Antibody variants against a bacterial thioredoxin-like protein

The site on this bacterial thioredoxin-like fold domain-containing protein poses a problem of mixed chemistry. Two helices, a turn, a strand and both chain ends present acidic and basic side chains, small nonpolar patches and exposed backbone. An antibody must cover the nonpolar surface while giving partners to the polar groups it takes out of water. All structures and binding effects here are inferred by computation rather than observed.

Target sequence: MKSVKVFGPGCKRCETTEKMVRDAAAKLGIDVAIEKVTDARSIAIAGVMSTPGLAVDGKLVHAGGLPDEARLEKWLTA

Starting antibody Fv: VH: QVQLVQSGAEVKKPGASVKVSCKASGYTSDVRLFHWVRQAPGQGLEWMGRIVITLGNTKYAPRLQDRVTMTRDTSTSTVYMELSSLRSEDTAVYYCARRQKPSYSNSSPLDYWGQGTTVTVSS VL: DVVMTQSPLSLPVTLGQPASISCKSSQSLQHNKNITFLNWFQQRPGQSPRRLIYKASNRASGVPDRFSGSGSGTDFTLKISRVEAEDVGVYYCMQTFTEPLTFGQGTRLEIK

This is the structural model for those sequences.
Amino acid sequence: MKSVKVFGPGCKRCETTEKMVRDAAAKLGIDVAIEKVTDARSIAIAGVMSTPGLAVDGKLVHAGGLPDEARLEKWLTA
Amino acid sequence: QVQLVQSGAEVKKPGASVKVSCKASGYTSDVRLFHWVRQAPGQGLEWMGRIVITLGNTKYAPRLQDRVTMTRDTSTSTVYMELSSLRSEDTAVYYCARRQKPSYSNSSPLDYWGQGTTVTVSS
Amino acid sequence: DVVMTQSPLSLPVTLGQPASISCKSSQSLQHNKNITFLNWFQQRPGQSPRRLIYKASNRASGVPDRFSGSGSGTDFTLKISRVEAEDVGVYYCMQTFTEPLTFGQGTRLEIK
Repeated sequence: MKSVKVFGPGCKRCETTEKMVRDAAAKLGIDVAIEKVTDARSIAIAGVMSTPGLAVDGKLVHAGGLPDEARLEKWLTA
Repeated sequence: QVQLVQSGAEVKKPGASVKVSCKASGYTSDVRLFHWVRQAPGQGLEWMGRIVITLGNTKYAPRLQDRVTMTRDTSTSTVYMELSSLRSEDTAVYYCARRQKPSYSNSSPLDYWGQGTTVTVSS
Repeated sequence: DVVMTQSPLSLPVTLGQPASISCKSSQSLQHNKNITFLNWFQQRPGQSPRRLIYKASNRASGVPDRFSGSGSGTDFTLKISRVEAEDVGVYYCMQTFTEPLTFGQGTRLEIK
């Protein structure tokens, strides 16, 4: 399985990012465990300069705006 | 229901290579990750690696990474596993497997298995 | 790599009697409080493996209710409440918590 953290205060882009992760996992046929990180201190410590942020297996891979679908599939299968 | 149909049995000499195919047939186009698992005679199951049919990227079991190559042909919904520098201990049944359908449900990725391909390496 | 250890490796059982197979992992297979990435497979003689149980305790579609799985963390059990002749084969546990995916050694179930 892949461990995924979605960083952000719960905005619509953050919700869309979470849905994109779930949809990508379904198409790939992998299991993901998604955690939403909304605490402002935790977001800053993770180095997320612009939300939504995305970390896969503890590594920050994306910050700011919606992620690209092809890149998301690559990060989930790294 | 999905069928995973594998290529036929092969007999090889030590030092040769073998390439096994696995074709997904039926209505299954949305699942993209295929696994390969092998089983030596009278032995247990060993995961060899997996390939993403859309992206072509792979992950291999560390024991095999120097000798295994997985590829795909998206036009025929077929994945391939090639094992080089064959040894007698590579004699096994080789299976492909994947998840049955695209679902976010928390199910196992190895729902469906091919029929197996016997590879015999004669020393 | 996560090491999966099954016991017993050979399990002779009288028809109609219960059977129990243990599987232990070298690390926890549980994410959070509720998701456990352990599976059980049955391999009948001459056949491909068939999934019986996923996420430690959920029966796969078409699996008879005499099969049940339990356990969490590192200790898991597959139970067959009443063994039938068709249950002969080898049973494997497998973890999907992390890659490489790893299997137990297998438990050969035989009718004595």

Numbering is sequential along each chain, not by an antibody scheme. Binder residues carry HC (heavy chain) or LC (light chain), and unlabelled residues are the target's. Each mutant is made from and compared with the parent sequence, the best design up to that point.

1. HC Arg99Lys shortens a basic side chain in CDR-H3, where the arginine rests against target Gly29 and forms a salt bridge with Asp31. Per the model, the replacement probably leaves recognition intact, and the parent sequence stays. Lysine keeps the Gly29 contact without the salt bridge, which suggests that this ion pair contributes little net energy.

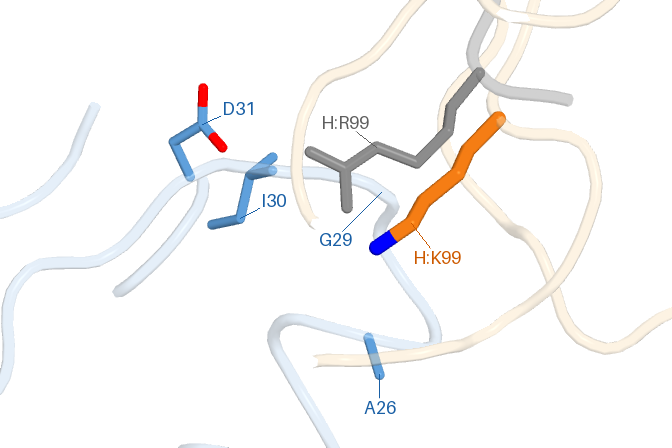
HC Arg99Lys beside target Gly29 and Asp31, with the old side chain gray, the new one orange and target residues blue. The close-ups each come from a single predicted structure, whose polar contacts are dashed; the description keeps to bonds found in a majority of the models.

2. HC Arg32Glu in CDR-H1 comes with HC Pro102Asn and HC Pro109Ser in CDR-H3. The arginine lies against target Lys27 and Leu28, shares a backbone hydrogen bond with Lys27 and pairs with Glu73. HC Pro102 touches Ala26, while HC Pro109 grazes Gly29 and Asp31. The predicted effect on binding is strongly negative. No reliable pose emerges, so repulsion from Glu73 and a loop loosened by losing its prolines are only possible explanations.

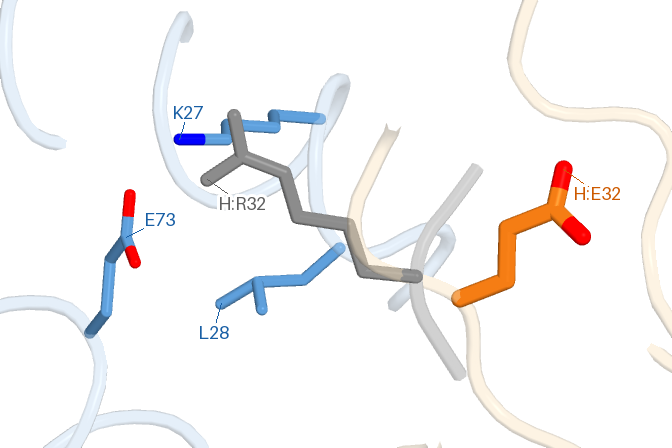
HC Arg32Glu with target Lys27, Leu28 and Glu73.

3. HC Arg32Gln neutralizes the partner of target Glu73, and LC Phe97Ile removes a CDR-L3 ring that covers Met1. This mutant is predicted to be a poorer binder than the parent sequence. Glutamine retains only a contact with Lys27, and isoleucine hardly reaches Met1, losing a backbone hydrogen bond there. Either loss could outweigh a new bond from HC Arg99 to the Gly29 backbone.

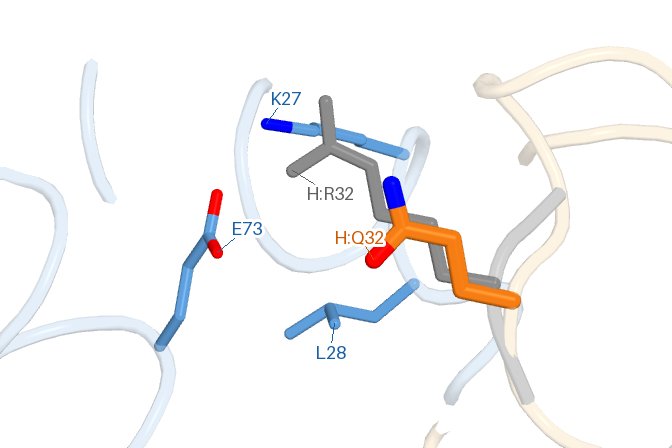
HC Arg32Gln with target Lys27, Leu28 and Glu73.

4. HC Val31Ile, LC His31Ala and LC Thr96Val come together. The valine skims target Lys27 through Gly29, the CDR-L1 histidine lies against Met1 and Ala33, and the threonine bonds to Met1 backbone to backbone. In this binder, the combination sharply reduces predicted binding. Isoleucine meets Gly29 and the backbone bond survives, but alanine leaves Ala33 and scarcely touches Met1. The missing imidazole is a plausible cause, though it is not tested alone.

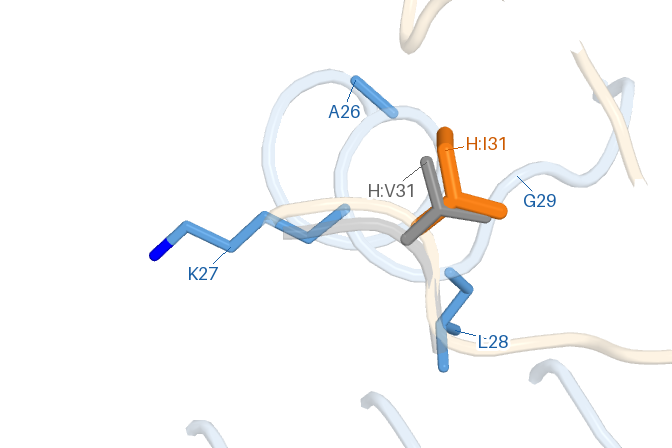
HC Val31Ile beside target Ala26 through Gly29.

5. HC Leu33Tyr and HC Tyr104Trp enlarge side chains in CDR-H1 and CDR-H3. The leucine's backbone bonds to that of target Leu28, and the tyrosine covers Arg22, Val32 and Ile34. Swapping in both is expected to leave a much weaker binder. The complex cannot be placed with confidence, so crowding by the larger rings remains a conjecture.

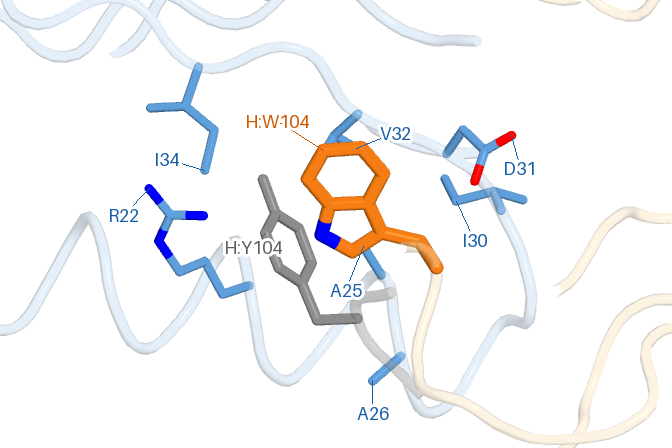
HC Tyr104Trp, laid onto the parent's pose, near target Arg22, Ala25, Val32 and Ile34.

6. HC Arg99Tyr and HC Pro102Tyr put rings where arginine meets target Gly29 and Asp31 and proline meets Ala26. In this mutant, modelled binding is diminished. HC Tyr99 contacts Ala26 through Gly29 and bonds to the backbone there, while HC Tyr102 finds no lasting partner. The CDR-H1 backbone bonds to Lys27 and Leu28 disappear, as does the contact of HC Tyr104 with Arg22, so the new interactions may displace better ones.

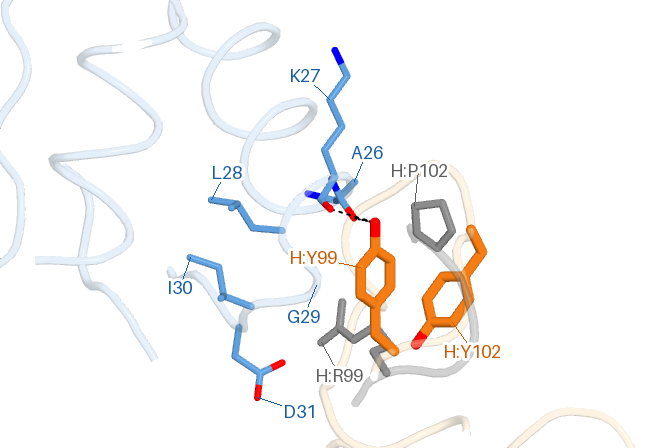
HC Arg99Tyr and HC Pro102Tyr along target Ala26 through Asp31.

7. HC Tyr104Gly removes the side chain covering target Arg22, Val32 and Ile34. Per the model, this probably impairs recognition. Glycine makes no persistent contact, and a new bond from HC Arg99 to the Gly29 backbone does not compensate. The ring's buried surface probably matters, and glycine may also loosen the loop.

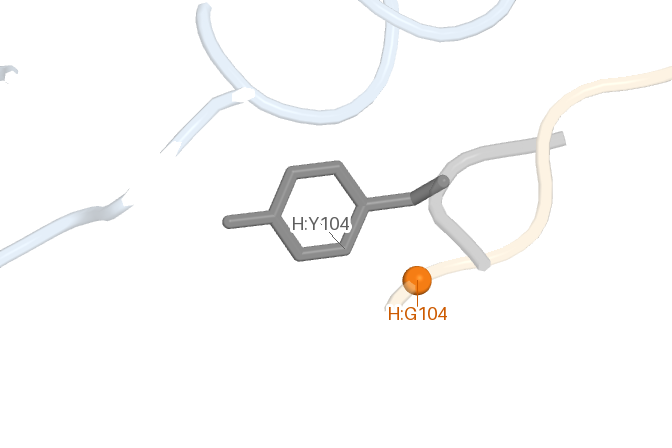
HC Tyr104Gly, with the parent laid onto the mutant's pose.

8. HC Asn57Ser shortens a CDR-H2 side chain that hydrogen-bonds to target Thr77. The computed effect on binding is neutral, and the parent sequence is retained. Serine only brushes Thr77, while HC Lys59 bonds to the Ala78 backbone but approaches the like-charged Lys2. The original bond is either worth little or offset by these adjustments.

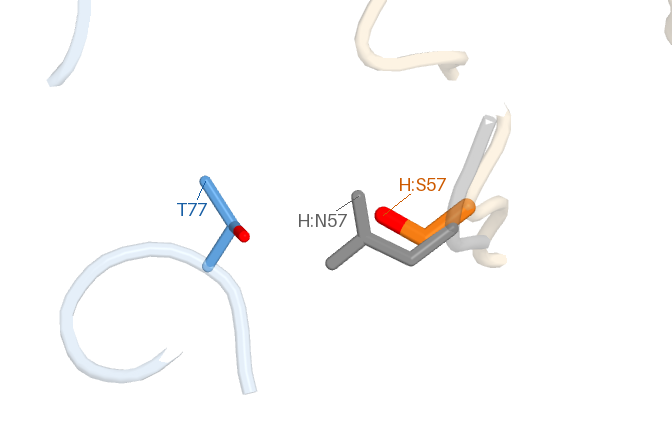
HC Asn57Ser beside target Thr77.

9. HC Arg32Trp puts an indole in place of the arginine that engages target Lys27, Leu28 and Glu73. The prediction is a poorer binder than the parent sequence. Tryptophan touches Lys27 but loses the salt bridge and backbone bond, and contacts with Lys74, Arg22 and Val32 lapse elsewhere. Bulk apparently cannot substitute for a flexible, positively charged side chain here.

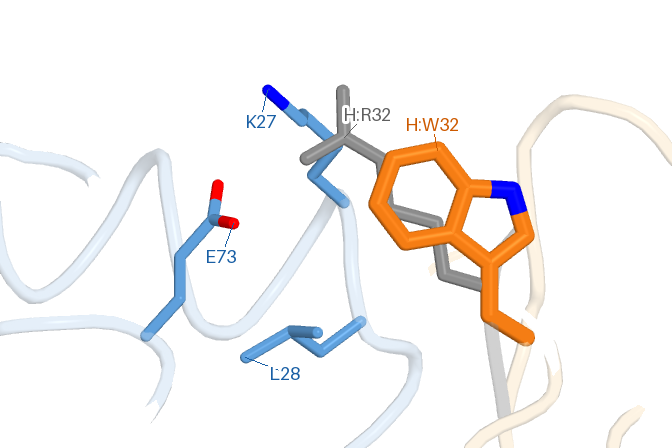
HC Arg32Trp with target Lys27, Leu28 and Glu73.

10. HC Arg50Leu, HC Asn106Tyr and LC Phe37Arg span three loops. The CDR-H2 arginine bonds to the target Thr77 backbone, the CDR-H3 asparagine has no regular partner, and the CDR-L1 phenylalanine lies against Met1 and Asp31. Together they reduce predicted binding. The new tyrosine bonds to the Val32 backbone and the new arginine pairs with Asp31, but leucine abandons Thr77 and HC Leu33 loses its backbone bond to Leu28. These losses may outweigh the added polar contacts.

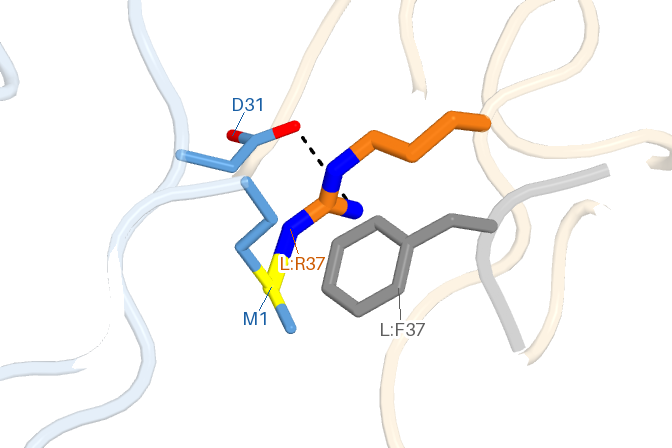
LC Phe37Arg with target Met1 and Asp31.

11. HC Leu33Ile moves the side-chain branch of the residue whose backbone bonds to target Leu28. Swapping in this isomer is expected to give a weaker binder. Isoleucine touches Leu28 without that bond, HC Tyr104 leaves Val32, and HC Lys59 nears Lys2. Branching next to the main chain may disturb the loop's fit.

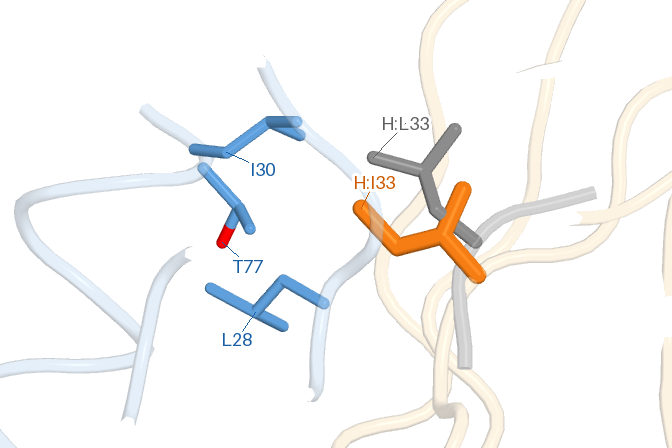
HC Leu33Ile among target Leu28, Ile30 and Thr77.

12. HC Asp30Thr, HC Asn57Thr and HC Tyr104Glu alter, respectively, a glancing contact with target Lys27, the bond to Thr77 and the ring over Arg22, Val32 and Ile34. Predicted binding is diminished. Both threonines make only marginal contact, and glutamate pairs with Arg22 but leaves the nonpolar residues uncovered. Consistent with mutant 7, loss of the ring may be responsible.

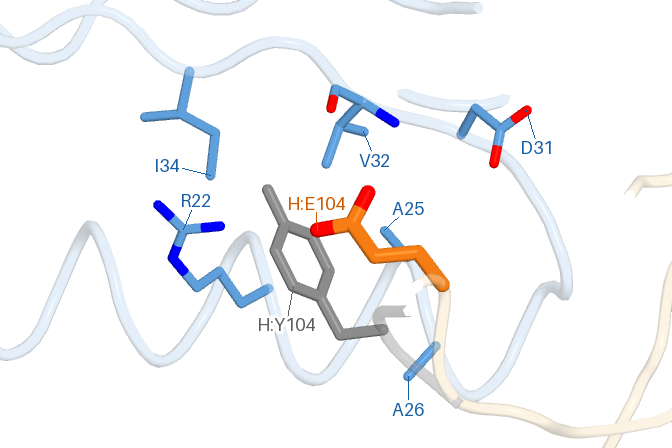
HC Tyr104Glu near target Arg22, Val32 and Ile34.

13. HC Val31Tyr enlarges the CDR-H1 residue that skims target Lys27 through Gly29. Per the model, it probably impairs recognition. Tyrosine finds no stable contact, and both the HC Leu33 backbone bond to Leu28 and the HC Arg99 salt bridge to Asp31 are lost. Accommodating the ring seems to shift its neighbours.

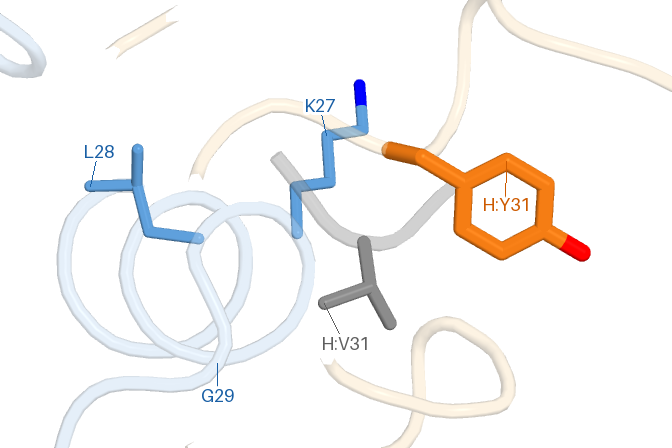
HC Val31Tyr beside target Lys27, Leu28 and Gly29.

14. HC Arg99Lys returns with LC Ile35Leu. The arginine contacts target Gly29 and Asp31, whereas the CDR-L1 isoleucine has no lasting contact. The predicted effect on binding is positive, and this mutant becomes the parent sequence. Lysine again keeps only Gly29, while leucine reaches Ala33. Since the lysine alone is neutral, the gain probably comes from this added nonpolar contact, although the two could cooperate.

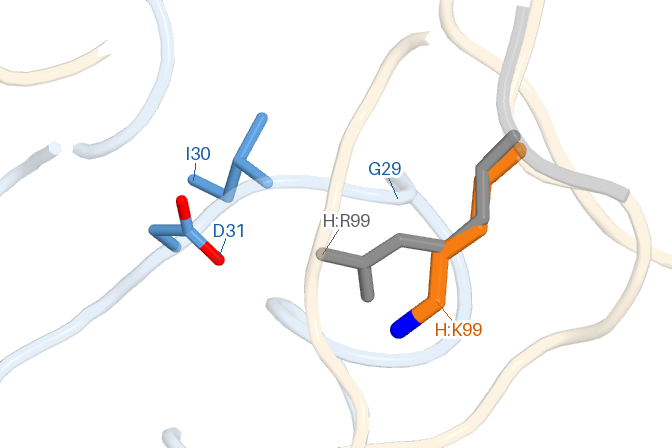
HC Arg99Lys with target Gly29, Ile30 and Asp31.

15. HC Asn57Thr, now alone, replaces the amide that bonds to target Thr77. The mutant is predicted to be on par with the parent sequence and is not carried forward. Threonine, like serine, only grazes Thr77, again suggesting that this hydrogen bond is dispensable.

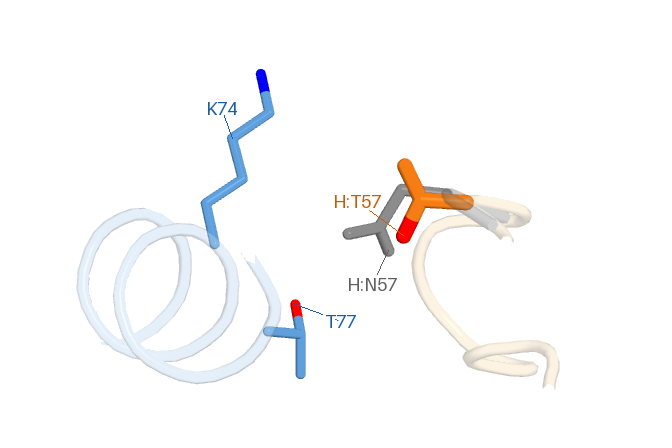
HC Asn57Thr near target Lys74 and Thr77.

16. HC Arg32Gln and LC Phe37Ile replace the charged partner of target Glu73 and the ring against Met1 and Asp31. In this binder, the pair reduces modelled binding. Glutamine holds Lys27 and Leu28 this time, but Glu73 loses both its salt bridge and a hydrogen bond from HC Thr54. Isoleucine keeps only Met1. The lost charge fits the earlier results, though either replacement could contribute.

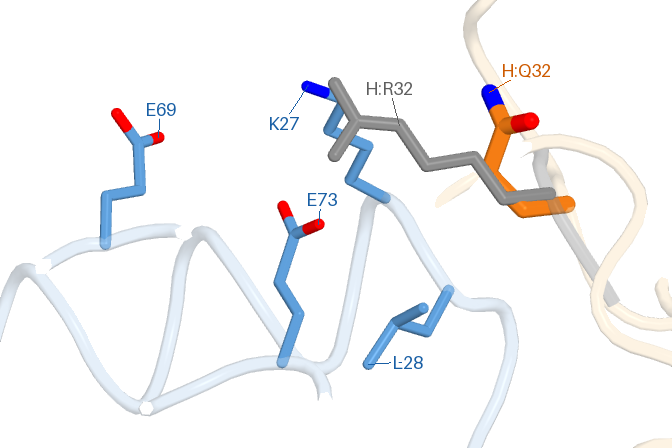
HC Arg32Gln with target Lys27, Leu28, Glu69 and Glu73.

17. HC Tyr104Trp comes with HC Asn106Asp and LC Asn34Asp. In the parent sequence the tyrosine covers target Arg22, Val32 and Ile34 and hydrogen-bonds to Arg22, while neither asparagine has a regular partner. Swapping in all three is expected to give a stronger binder, and they are carried forward. Tryptophan lies against Arg22, Ala25 and Ile34, HC Pro102 reaches Lys27, and HC Ser108 bonds to Asp31. The indole may suit this patch, or the aspartates, which stay clear of the target, may act indirectly. Tryptophan's acceptance here casts suspicion on HC Leu33Tyr in mutant 5.

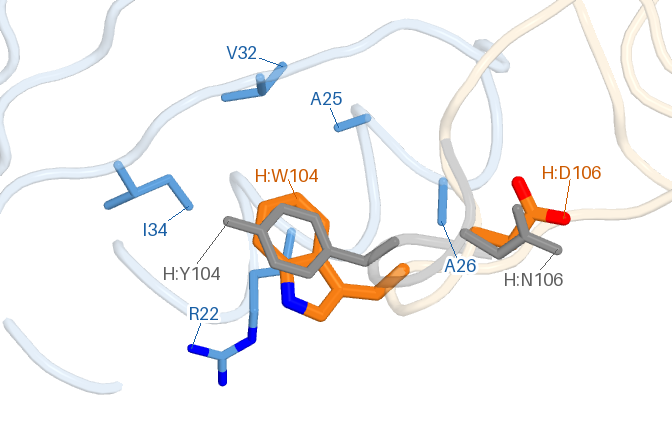
HC Tyr104Trp and HC Asn106Asp near target Arg22, Ala25, Val32 and Ile34.

18. HC Phe34Tyr adds a hydroxyl to a CDR-H1 ring with no sustained target contact. Predicted binding is enhanced, and the replacement is kept. Tyrosine makes no sustained contact either, and HC Leu33 loses its touch on Ile30, so the contacts do not explain the gain.

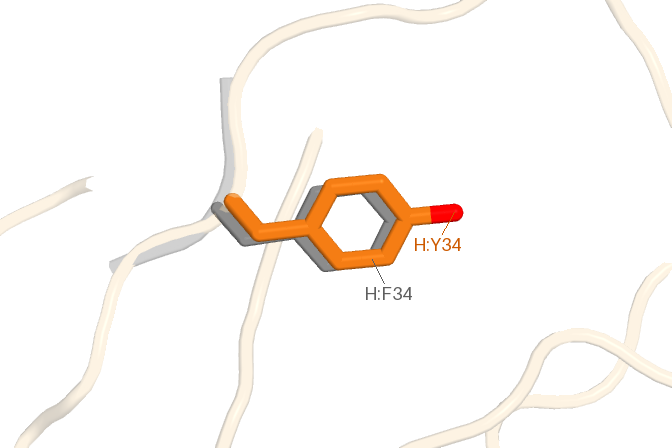
HC Phe34Tyr, with no target residue close enough to draw.

Mutant 18 is the best design overall, with a confidently modelled interface and much better predicted binding than the start. It carries HC Phe34Tyr, HC Arg99Lys, HC Tyr104Trp, HC Asn106Asp, LC Asn34Asp and LC Ile35Leu.

Final sequence: VH: QVQLVQSGAEVKKPGASVKVSCKASGYTSDVRLYHWVRQAPGQGLEWMGRIVITLGNTKYAPRLQDRVTMTRDTSTSTVYMELSSLRSEDTAVYYCARKQKPSWSDSSPLDYWGQGTTVTVSS VL: DVVMTQSPLSLPVTLGQPASISCKSSQSLQHNKDLTFLNWFQQRPGQSPRRLIYKASNRASGVPDRFSGSGSGTDFTLKISRVEAEDVGVYYCMQTFTEPLTFGQGTRLEIK

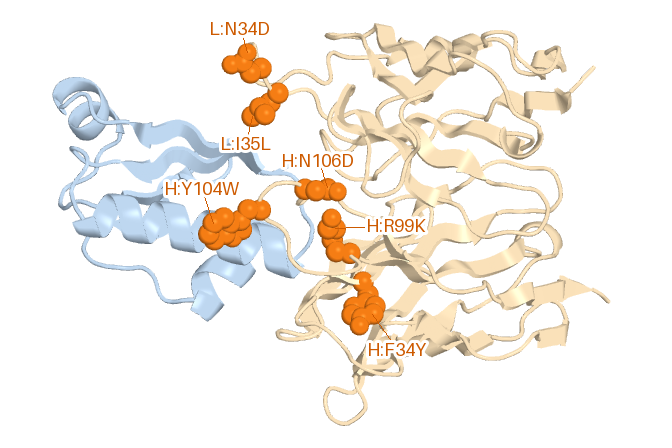
The final complex, with the target pale blue, the binder pale orange and side chains that differ from the start as orange spheres.

On the heavy chain, the predictions favor arginine at HC 32, where it bonds to the target Lys27 backbone and, in the final complex, pairs with Glu69 and Glu73. They favor a large aromatic at HC 104 against Arg22, valine over tyrosine at HC 31, leucine at HC 33 against Leu28 and, for unclear reasons, tyrosine at HC 34. HC Pro102 meets the helix end at Ala26, while HC Arg50, HC Val52 and HC Leu55 line the other helix, though none of these is tested alone. HC 99 accepts arginine or lysine, and HC 57 accepts several small polar residues.

On the light chain, the favored arrangement surrounds target Met1 with the rings of LC His31, LC Phe37 and LC Phe97, and sets LC Leu35 against Ala33. The evidence for those rings comes only from combined replacements.

The predictions argue against removing the charge at HC 32, stripping the ring from HC 104, or adding bulk or branching that disturbs the fit of CDR-H1 along Lys27 and Leu28. An extra salt bridge or hydrogen bond does not appear to help when it costs existing backbone pairing or nonpolar cover.